The target is a DUF4362 domain-containing protein from Bacillaceae.

Target sequence: MKIQYKKYALPIVSLALFTLIGCANNEKNNNKNETYTFEASKKRGDIIENNDKIYNIEKLDTFVENYNSNKDDSVRITKFNNKNEPIIIDLTVKKEKGSTSIYYDVDYTKTSEKHNENKDIQYSNNTCQKIQKDTGDNKVTYKLECPDTINLITAPK

Starting minibinder sequence: SEDELRRFARRFRYRYMDNRAQAREFARRMDEDEKFRAAFEEAYEQGGLFLENGEEIYRAVEEKYNQ

Predicted complex (target, then binder):
Amino acid sequence: MKIQYKKYALPIVSLALFTLIGCANNEKNNNKNETYTFEASKKRGDIIENNDKIYNIEKLDTFVENYNSNKDDSVRITKFNNKNEPIIIDLTVKKEKGSTSIYYDVDYTKTSEKHNENKDIQYSNNTCQKIQKDTGDNKVTYKLECPDTINLITAPK
Amino acid sequence: SEDELRRFARRFRYRYMDNRAQAREFARRMDEDEKFRAAFEEAYEQGGLFLENGEEIYRAVEEKYNQ
Repeated sequence: MKIQYKKYALPIVSLALFTLIGCANNEKNNNKNETYTFEASKKRGDIIENNDKIYNIEKLDTFVENYNSNKDDSVRITKFNNKNEPIIIDLTVKKEKGSTSIYYDVDYTKTSEKHNENKDIQYSNNTCQKIQKDTGDNKVTYKLECPDTINLITAPK
Repeated sequence: SEDELRRFARRFRYRYMDNRAQAREFARRMDEDEKFRAAFEEAYEQGGLFLENGEEIYRAVEEKYNQ
């Protein structure tokens, strides 16, 4: 009764500390060349934006539908820049009693591009209250409503 | 499928992690640590991974990872 979510939060510090072996002085690009390529991301089922082409966009349609139906879901959107460096966006529907929210998590550590005025930000996150698909004349825009509106992807019809 | 495994893993982390930094490290391990991913996949395939069974899931993954 007093420690309800602690039952689910086993000492994650100890679990995460299985990496205490600490071989963290690895070269900065070893896993980047293989793990986060366009082909690897596509094979994993990511939604991908690459050179104005969008792959697996139907998974975002499904995500919106599941959100509106209070069903759990998650998707990953991987956006490649002109240097083939990814920005990785994870969306997770989180059901809570009386409300549904969307966890928005961005990993900027795999790109050299500036993504805001603060160049030191490696990660960004928000808890968002709504996702919607805005259909225009020639395009569809998927928007998150957090403290501010975030345009996730704009696709042609 | 790998897509189904990763979708479940993304939902799993927010059910059972205390904070976003821990959830982020879990996600990194699923992406970059093949041994950890294989342990999680094996536990998932054995049919024991339900969001309400988090303590059992963590123990199962931990056991397999340390083998």

All structures and outcomes described here are computed predictions rather than laboratory measurements.

## Tyr14 and Asp31

The first variant has histidine in place of Tyr14 and glutamate in place of Asp31. In the starting binder, the initial reference, Tyr14 lies against target Thr92, Tyr103 and Asp105, while Asp31 hydrogen-bonds to target Tyr36 and pairs with Arg76. Predicted affinity comes out far behind the reference. No reliable binding pose emerges, and neither replacement can be singled out.

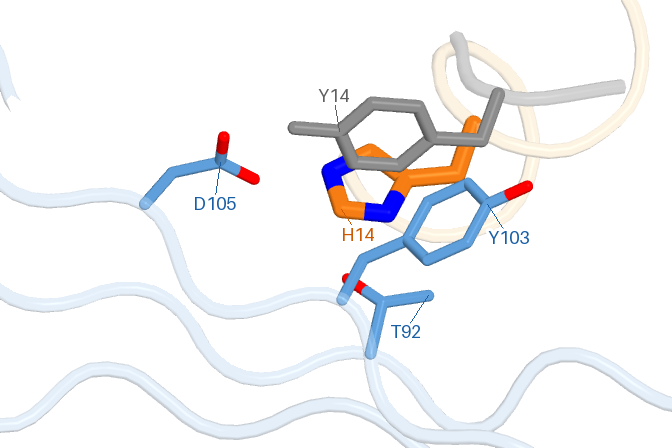
Histidine (orange) in place of Tyr14 (gray), overlaid on the reference pose, with target Thr92, Tyr103 and Asp105 (blue). In every panel, a dashed line is a polar contact in that particular model; the discussion ignores those that don't recur across predictions.

## Arg6 and Asp31

Glutamate stands in place of Arg6, which rests against target Arg44, and leucine in place of Asp31. This variant is predicted to bind far less tightly than the reference. Its placement is uncertain, although leucine cannot retain the salt bridge to target Arg76.

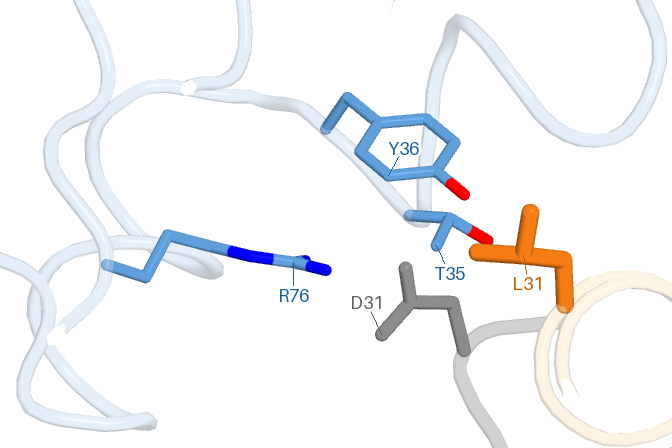
Leucine in place of Asp31, overlaid on the reference pose, with target Thr35, Tyr36 and Arg76.

## Arg20 and Arg29

Leucine in place of Arg20 accompanies asparagine in place of Arg29, both in helix 2. Arg20 pairs with target Asp105 and hydrogen-bonds to Asn125 and Thr127; binder Arg29 has no steady partner. With both replacements present, the modelled hold stays about level, and the reference stands. Leucine only grazes target Asn125, but in a shifted pose binder Arg24 takes over the salt bridge, perhaps compensating.

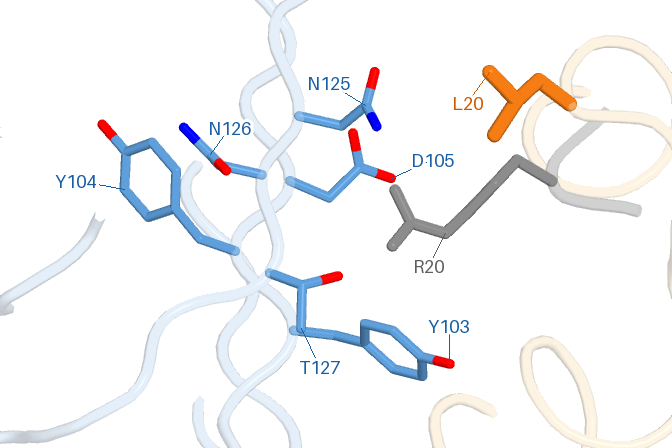
Leucine in place of Arg20, with target Asp105, Asn125 and Thr127.

## Arg6 and Asp18

This variant carries lysine in place of Arg6, beside target Arg44, and serine in place of Asp18, a loop residue without lasting target contact. Computed affinity falls sharply. No dependable pose results, and the contacts do not explain so large a loss.

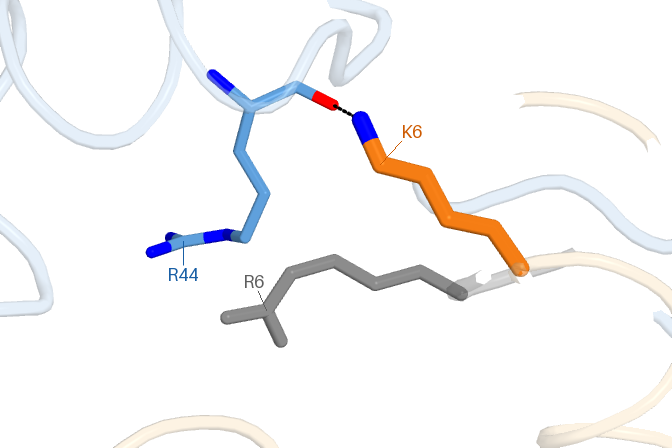
Lysine in place of Arg6, with target Arg44.

## Arg11 and Asp31

Threonine appears in place of Arg11, which pairs with target Asp72 and touches Asp73, and tryptophan in place of Asp31. Binding is expected to decrease greatly relative to the reference. The pose is unresolved, but a bulky neutral ring plausibly suits target Arg76 less than a carboxylate does.

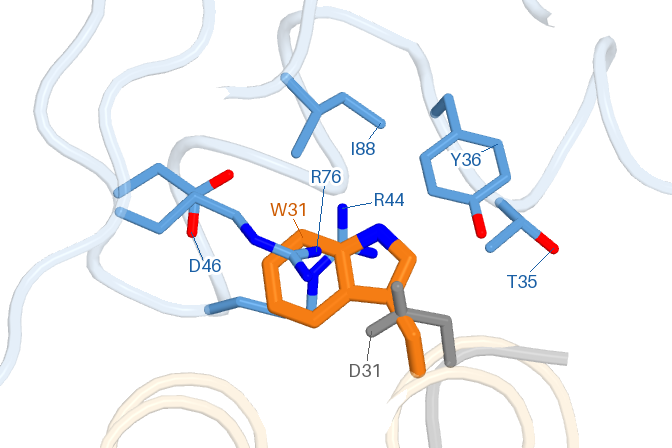
Tryptophan in place of Asp31, overlaid on the reference pose, with target Tyr36, Arg44 and Arg76.

## Arg13 and Met17

The binder receives tyrosine in place of Arg13, which pairs with target Asp90 near Arg76, and glutamate in place of Met17, which lacks steady target contact. Set against the reference, predicted affinity trails by a wide margin. Losing the salt bridge may contribute, though there is no trustworthy pose to confirm this.

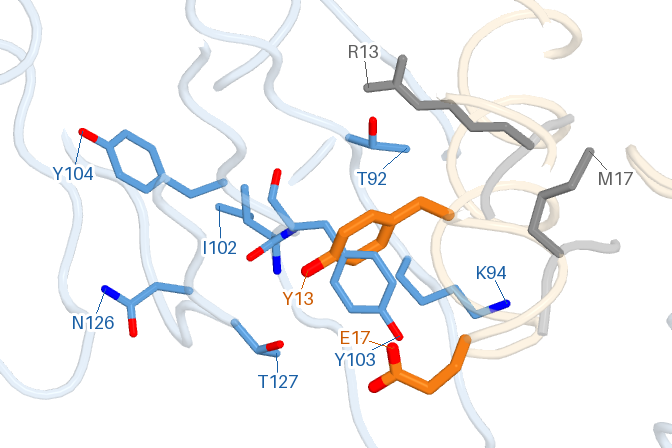
Tyrosine and glutamate in place of Arg13 and Met17, overlaid on the reference pose, with target Thr92, Lys94 and Tyr103.

## Arg6 and Tyr58

Tryptophan in place of Arg6, the neighbour of target Arg44, comes with methionine in place of Tyr58, which lies off the interface in helix 4. The variant is predicted to bind far more tightly and becomes the reference. Tryptophan lies against target Arg44, which in the shifted pose also pairs with binder Asp31. Exchanging charge repulsion for an aromatic face is a likely benefit, although the replacements are not tested separately.

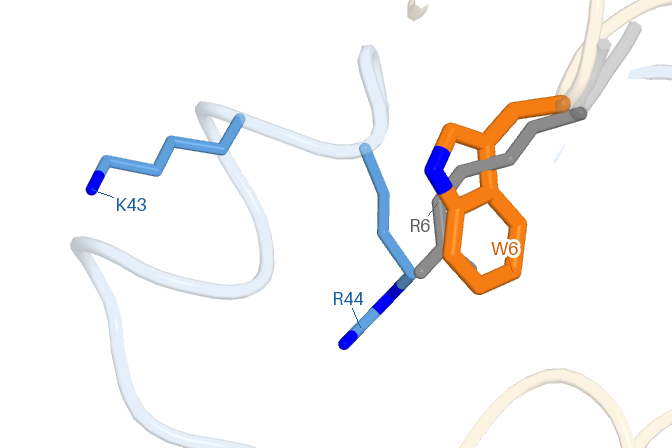
Tryptophan in place of Arg6, with target Lys43 and Arg44 and the earlier binder overlaid on the new pose.

## Glu4 and Arg24

Leucine stands in place of both Glu4, which has no steady target partner, and Arg24, which leans on target Tyr123. With these present, the modelled hold loosens greatly. The pose moves, and Leu24 meets target Asp105, where a hydrocarbon is probably a poor match for the charge.

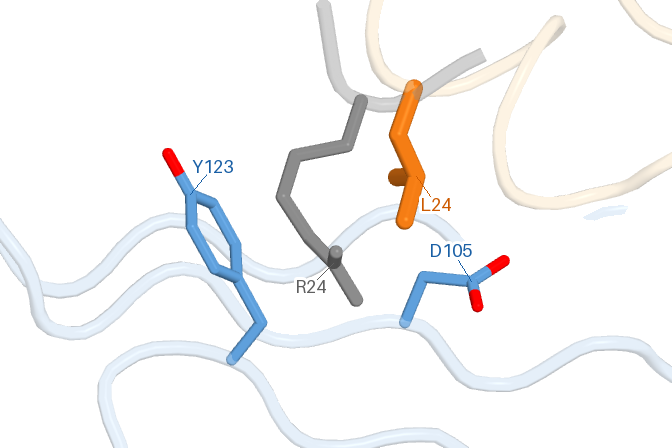
Leucine in place of Arg24, with target Asp105 and Tyr123.

## Arg20 and Phe50

Here leucine is in place of Arg20, which bonds to target Asp105 and Asn125 through Thr127, and of Phe50, which brushes target Gln4. Computed affinity is essentially unchanged, and neither replacement is kept. Leu20 rests against target Asp105 and Asn125, while binder Arg24 again supplies the salt bridge, which may explain the tolerance.

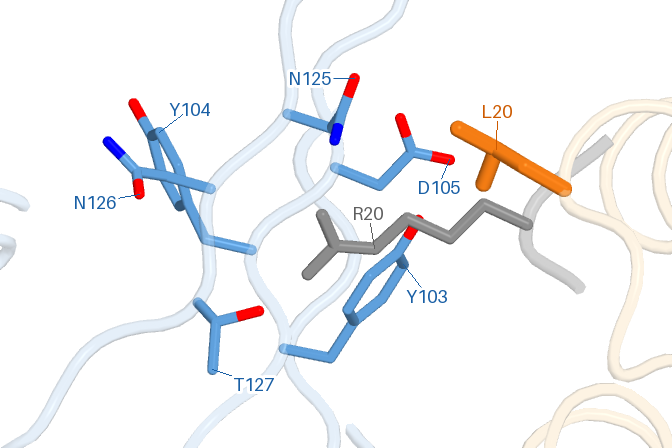
Leucine in place of Arg20, with target Tyr103, Asp105, Asn125 and Thr127.

## Arg11 and Leu49

Isoleucine in place of Arg11, which now only skims target Asp72, Asp73 and Ser74, joins glycine in place of Leu49, a loop residue touching target Ile3. Binding is expected to increase, and this variant becomes the reference. Ile11 settles against the residues arginine skimmed, and binder Arg7 gains bonds to target Asp73 and the Asp72 backbone. Closer seating of helix 1 may be responsible, though either replacement could contribute.

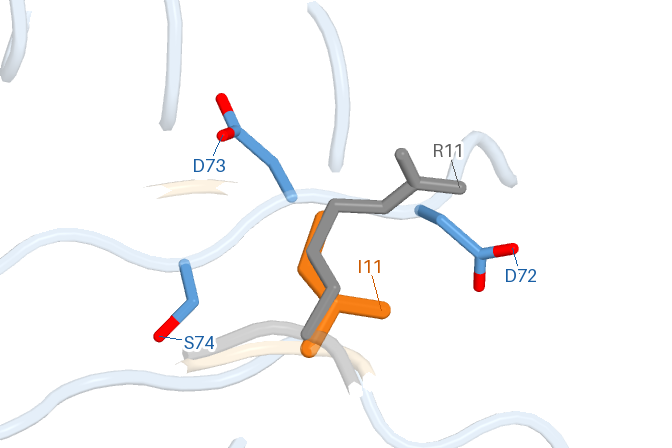
Isoleucine in place of Arg11, with target Asp72, Asp73 and Ser74 and the earlier binder overlaid on the new pose.

## Phe50 and Met58

This variant has asparagine in place of Phe50, now without steady target contact, and arginine in place of Met58, which touches target Ser14 and Phe18. Predicted affinity comes out ahead, making it the reference. Neither new residue engages the target steadily, and binder Met17 loses its contact with target Phe18, so the contacts leave the gain unexplained.

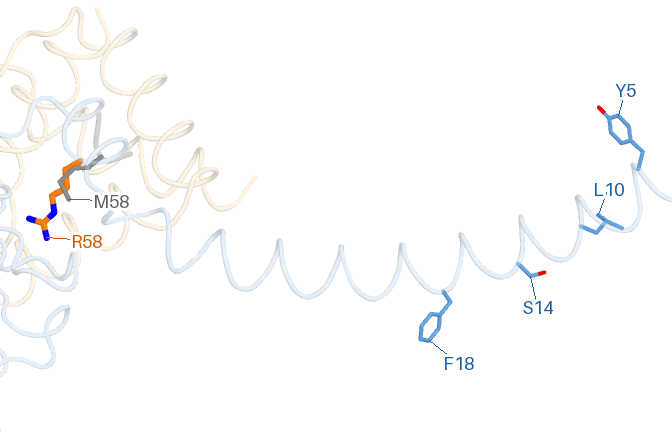
Arginine in place of Met58, with target Ser14 and Phe18.

## Trp6 and Glu42

Arginine appears in place of both Trp6, which lies against target Arg44, and Glu42, off the interface in helix 3. The variant is predicted to bind less tightly than the reference. Like charges meet again at target Arg44, and binder Ile11 and Tyr14 lose some packing, supporting the inference that position 6 prefers tryptophan to arginine.

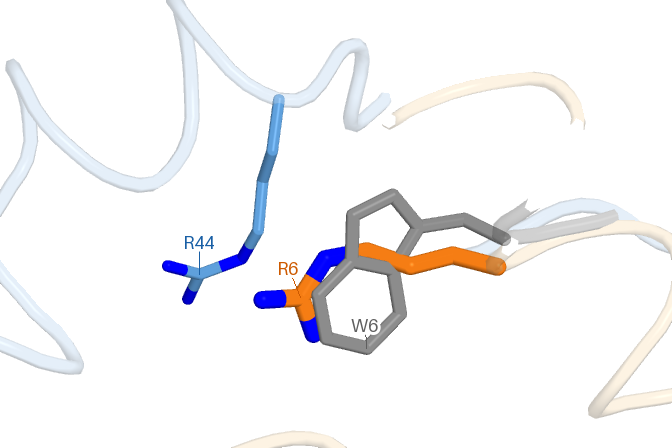
Arginine in place of Trp6, with target Arg44 and the earlier binder overlaid on the new pose.

## Arg7 and Asp31

Tyrosine in place of Arg7, the partner of target Asp72 and Asp73, accompanies glutamate in place of Asp31, which bridges target Arg44 and Arg76. Provided both are present, the modelled hold weakens greatly. Tyr7 hydrogen-bonds to target Asp73 without pairing charges, and Glu31 keeps target Tyr36 and Arg76 but loses Arg44. The missing salt bridges are the likely cost.

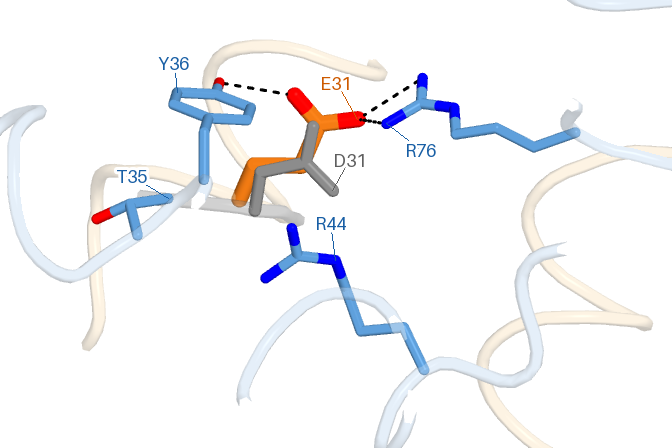
Glutamate in place of Asp31, with target Tyr36, Arg44 and Arg76.

## Tyr14 and Asp31 revisited

Arginine stands in place of Tyr14, which contacts target Thr92, Lys94, Tyr103 and Asp105, and glycine in place of Asp31, beside target Tyr36, Arg44 and Arg76. Computed affinity drops steeply. No reliable pose remains, plausibly because aromatic packing and charge pairing are removed together.

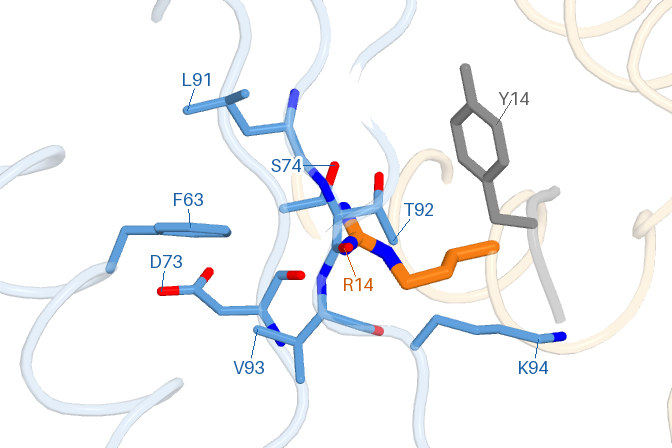
Arginine in place of Tyr14, overlaid on the reference pose, with target Thr92 and Lys94.

## Trp6 and Arg10

The binder carries alanine in place of Trp6, against target Arg44, and glutamine in place of Arg10, which lies along target Ser74 and Val75 and bonds to the Ser74 backbone. Binding is expected to fall far below the reference. Ala6 scarcely reaches target Arg44, while Gln10 hydrogen-bonds to target Ser74 and Asp90 but leaves Val75. Reduced packing probably outweighs the new bonds.

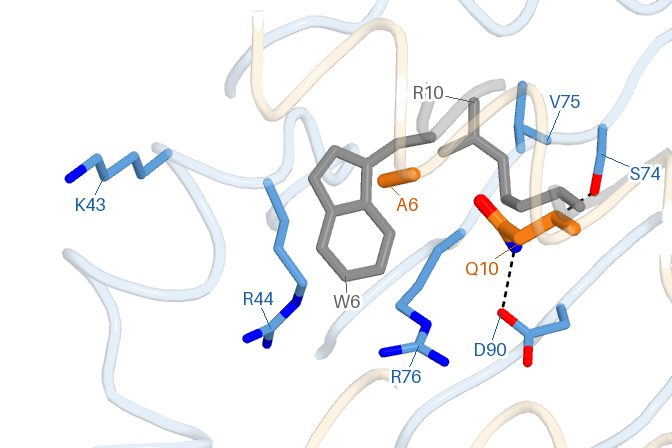
Alanine and glutamine in place of Trp6 and Arg10, with target Arg44, Ser74, Val75 and Asp90.

## Arg10 and Leu51

Alanine in place of Arg10, alongside target Ser74 and Val75, joins phenylalanine in place of Leu51, which touches target Asp72. Predicted affinity comes out far behind the reference. Ala10 hardly meets the target, Phe51 makes no steady contact, and binder Ile11 and Tyr14 lose some packing, suggesting that helix 1 is less well seated.

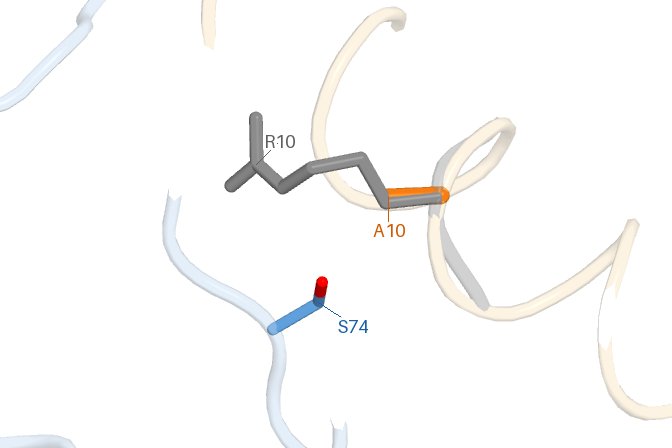
Alanine in place of Arg10, with target Ser74 and the earlier binder overlaid on the new pose.

## What the predictions favor

The best design carries Trp6, Ile11, Gly49, Asn50 and Arg58, and is predicted to bind far more tightly than the start, with a confidently modelled interface.

Its sequence is: SEDELWRFARIFRYRYMDNRAQAREFARRMDEDEKFRAAFEEAYEQGGGNLENGEEIRRAVEEKYNQ

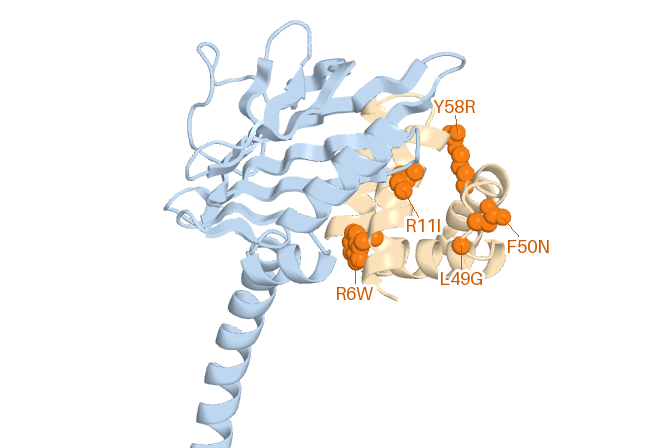
The final complex, with the target pale blue, the binder pale orange and side chains differing from the start as orange spheres.

Because replacements come in pairs, preferences at single positions remain inferences. On binder helix 1, the predictions favor tryptophan at 6 against target Arg44, arginine at 7 for target Asp73, a long arginine at 10 along target Ser74 and Val75, isoleucine at 11 against target Asp72 through Ser74, and tyrosine at 14 over target Thr92, Tyr103 and Asp105. Binder Arg13 adds a salt bridge to target Asp90.

On helix 2, they favor aspartate at 31, beside target Tyr36, Arg44 and Arg76; every variant altering it fares far worse, even with glutamate. They also favor an arginine within reach of target Asp105, supplied by binder Arg20 or, in its absence, Arg24. They weigh against a positive charge at binder position 6, shortened side chains at 6 and 10, leucine at 24, and giving up Tyr14 or Asp31.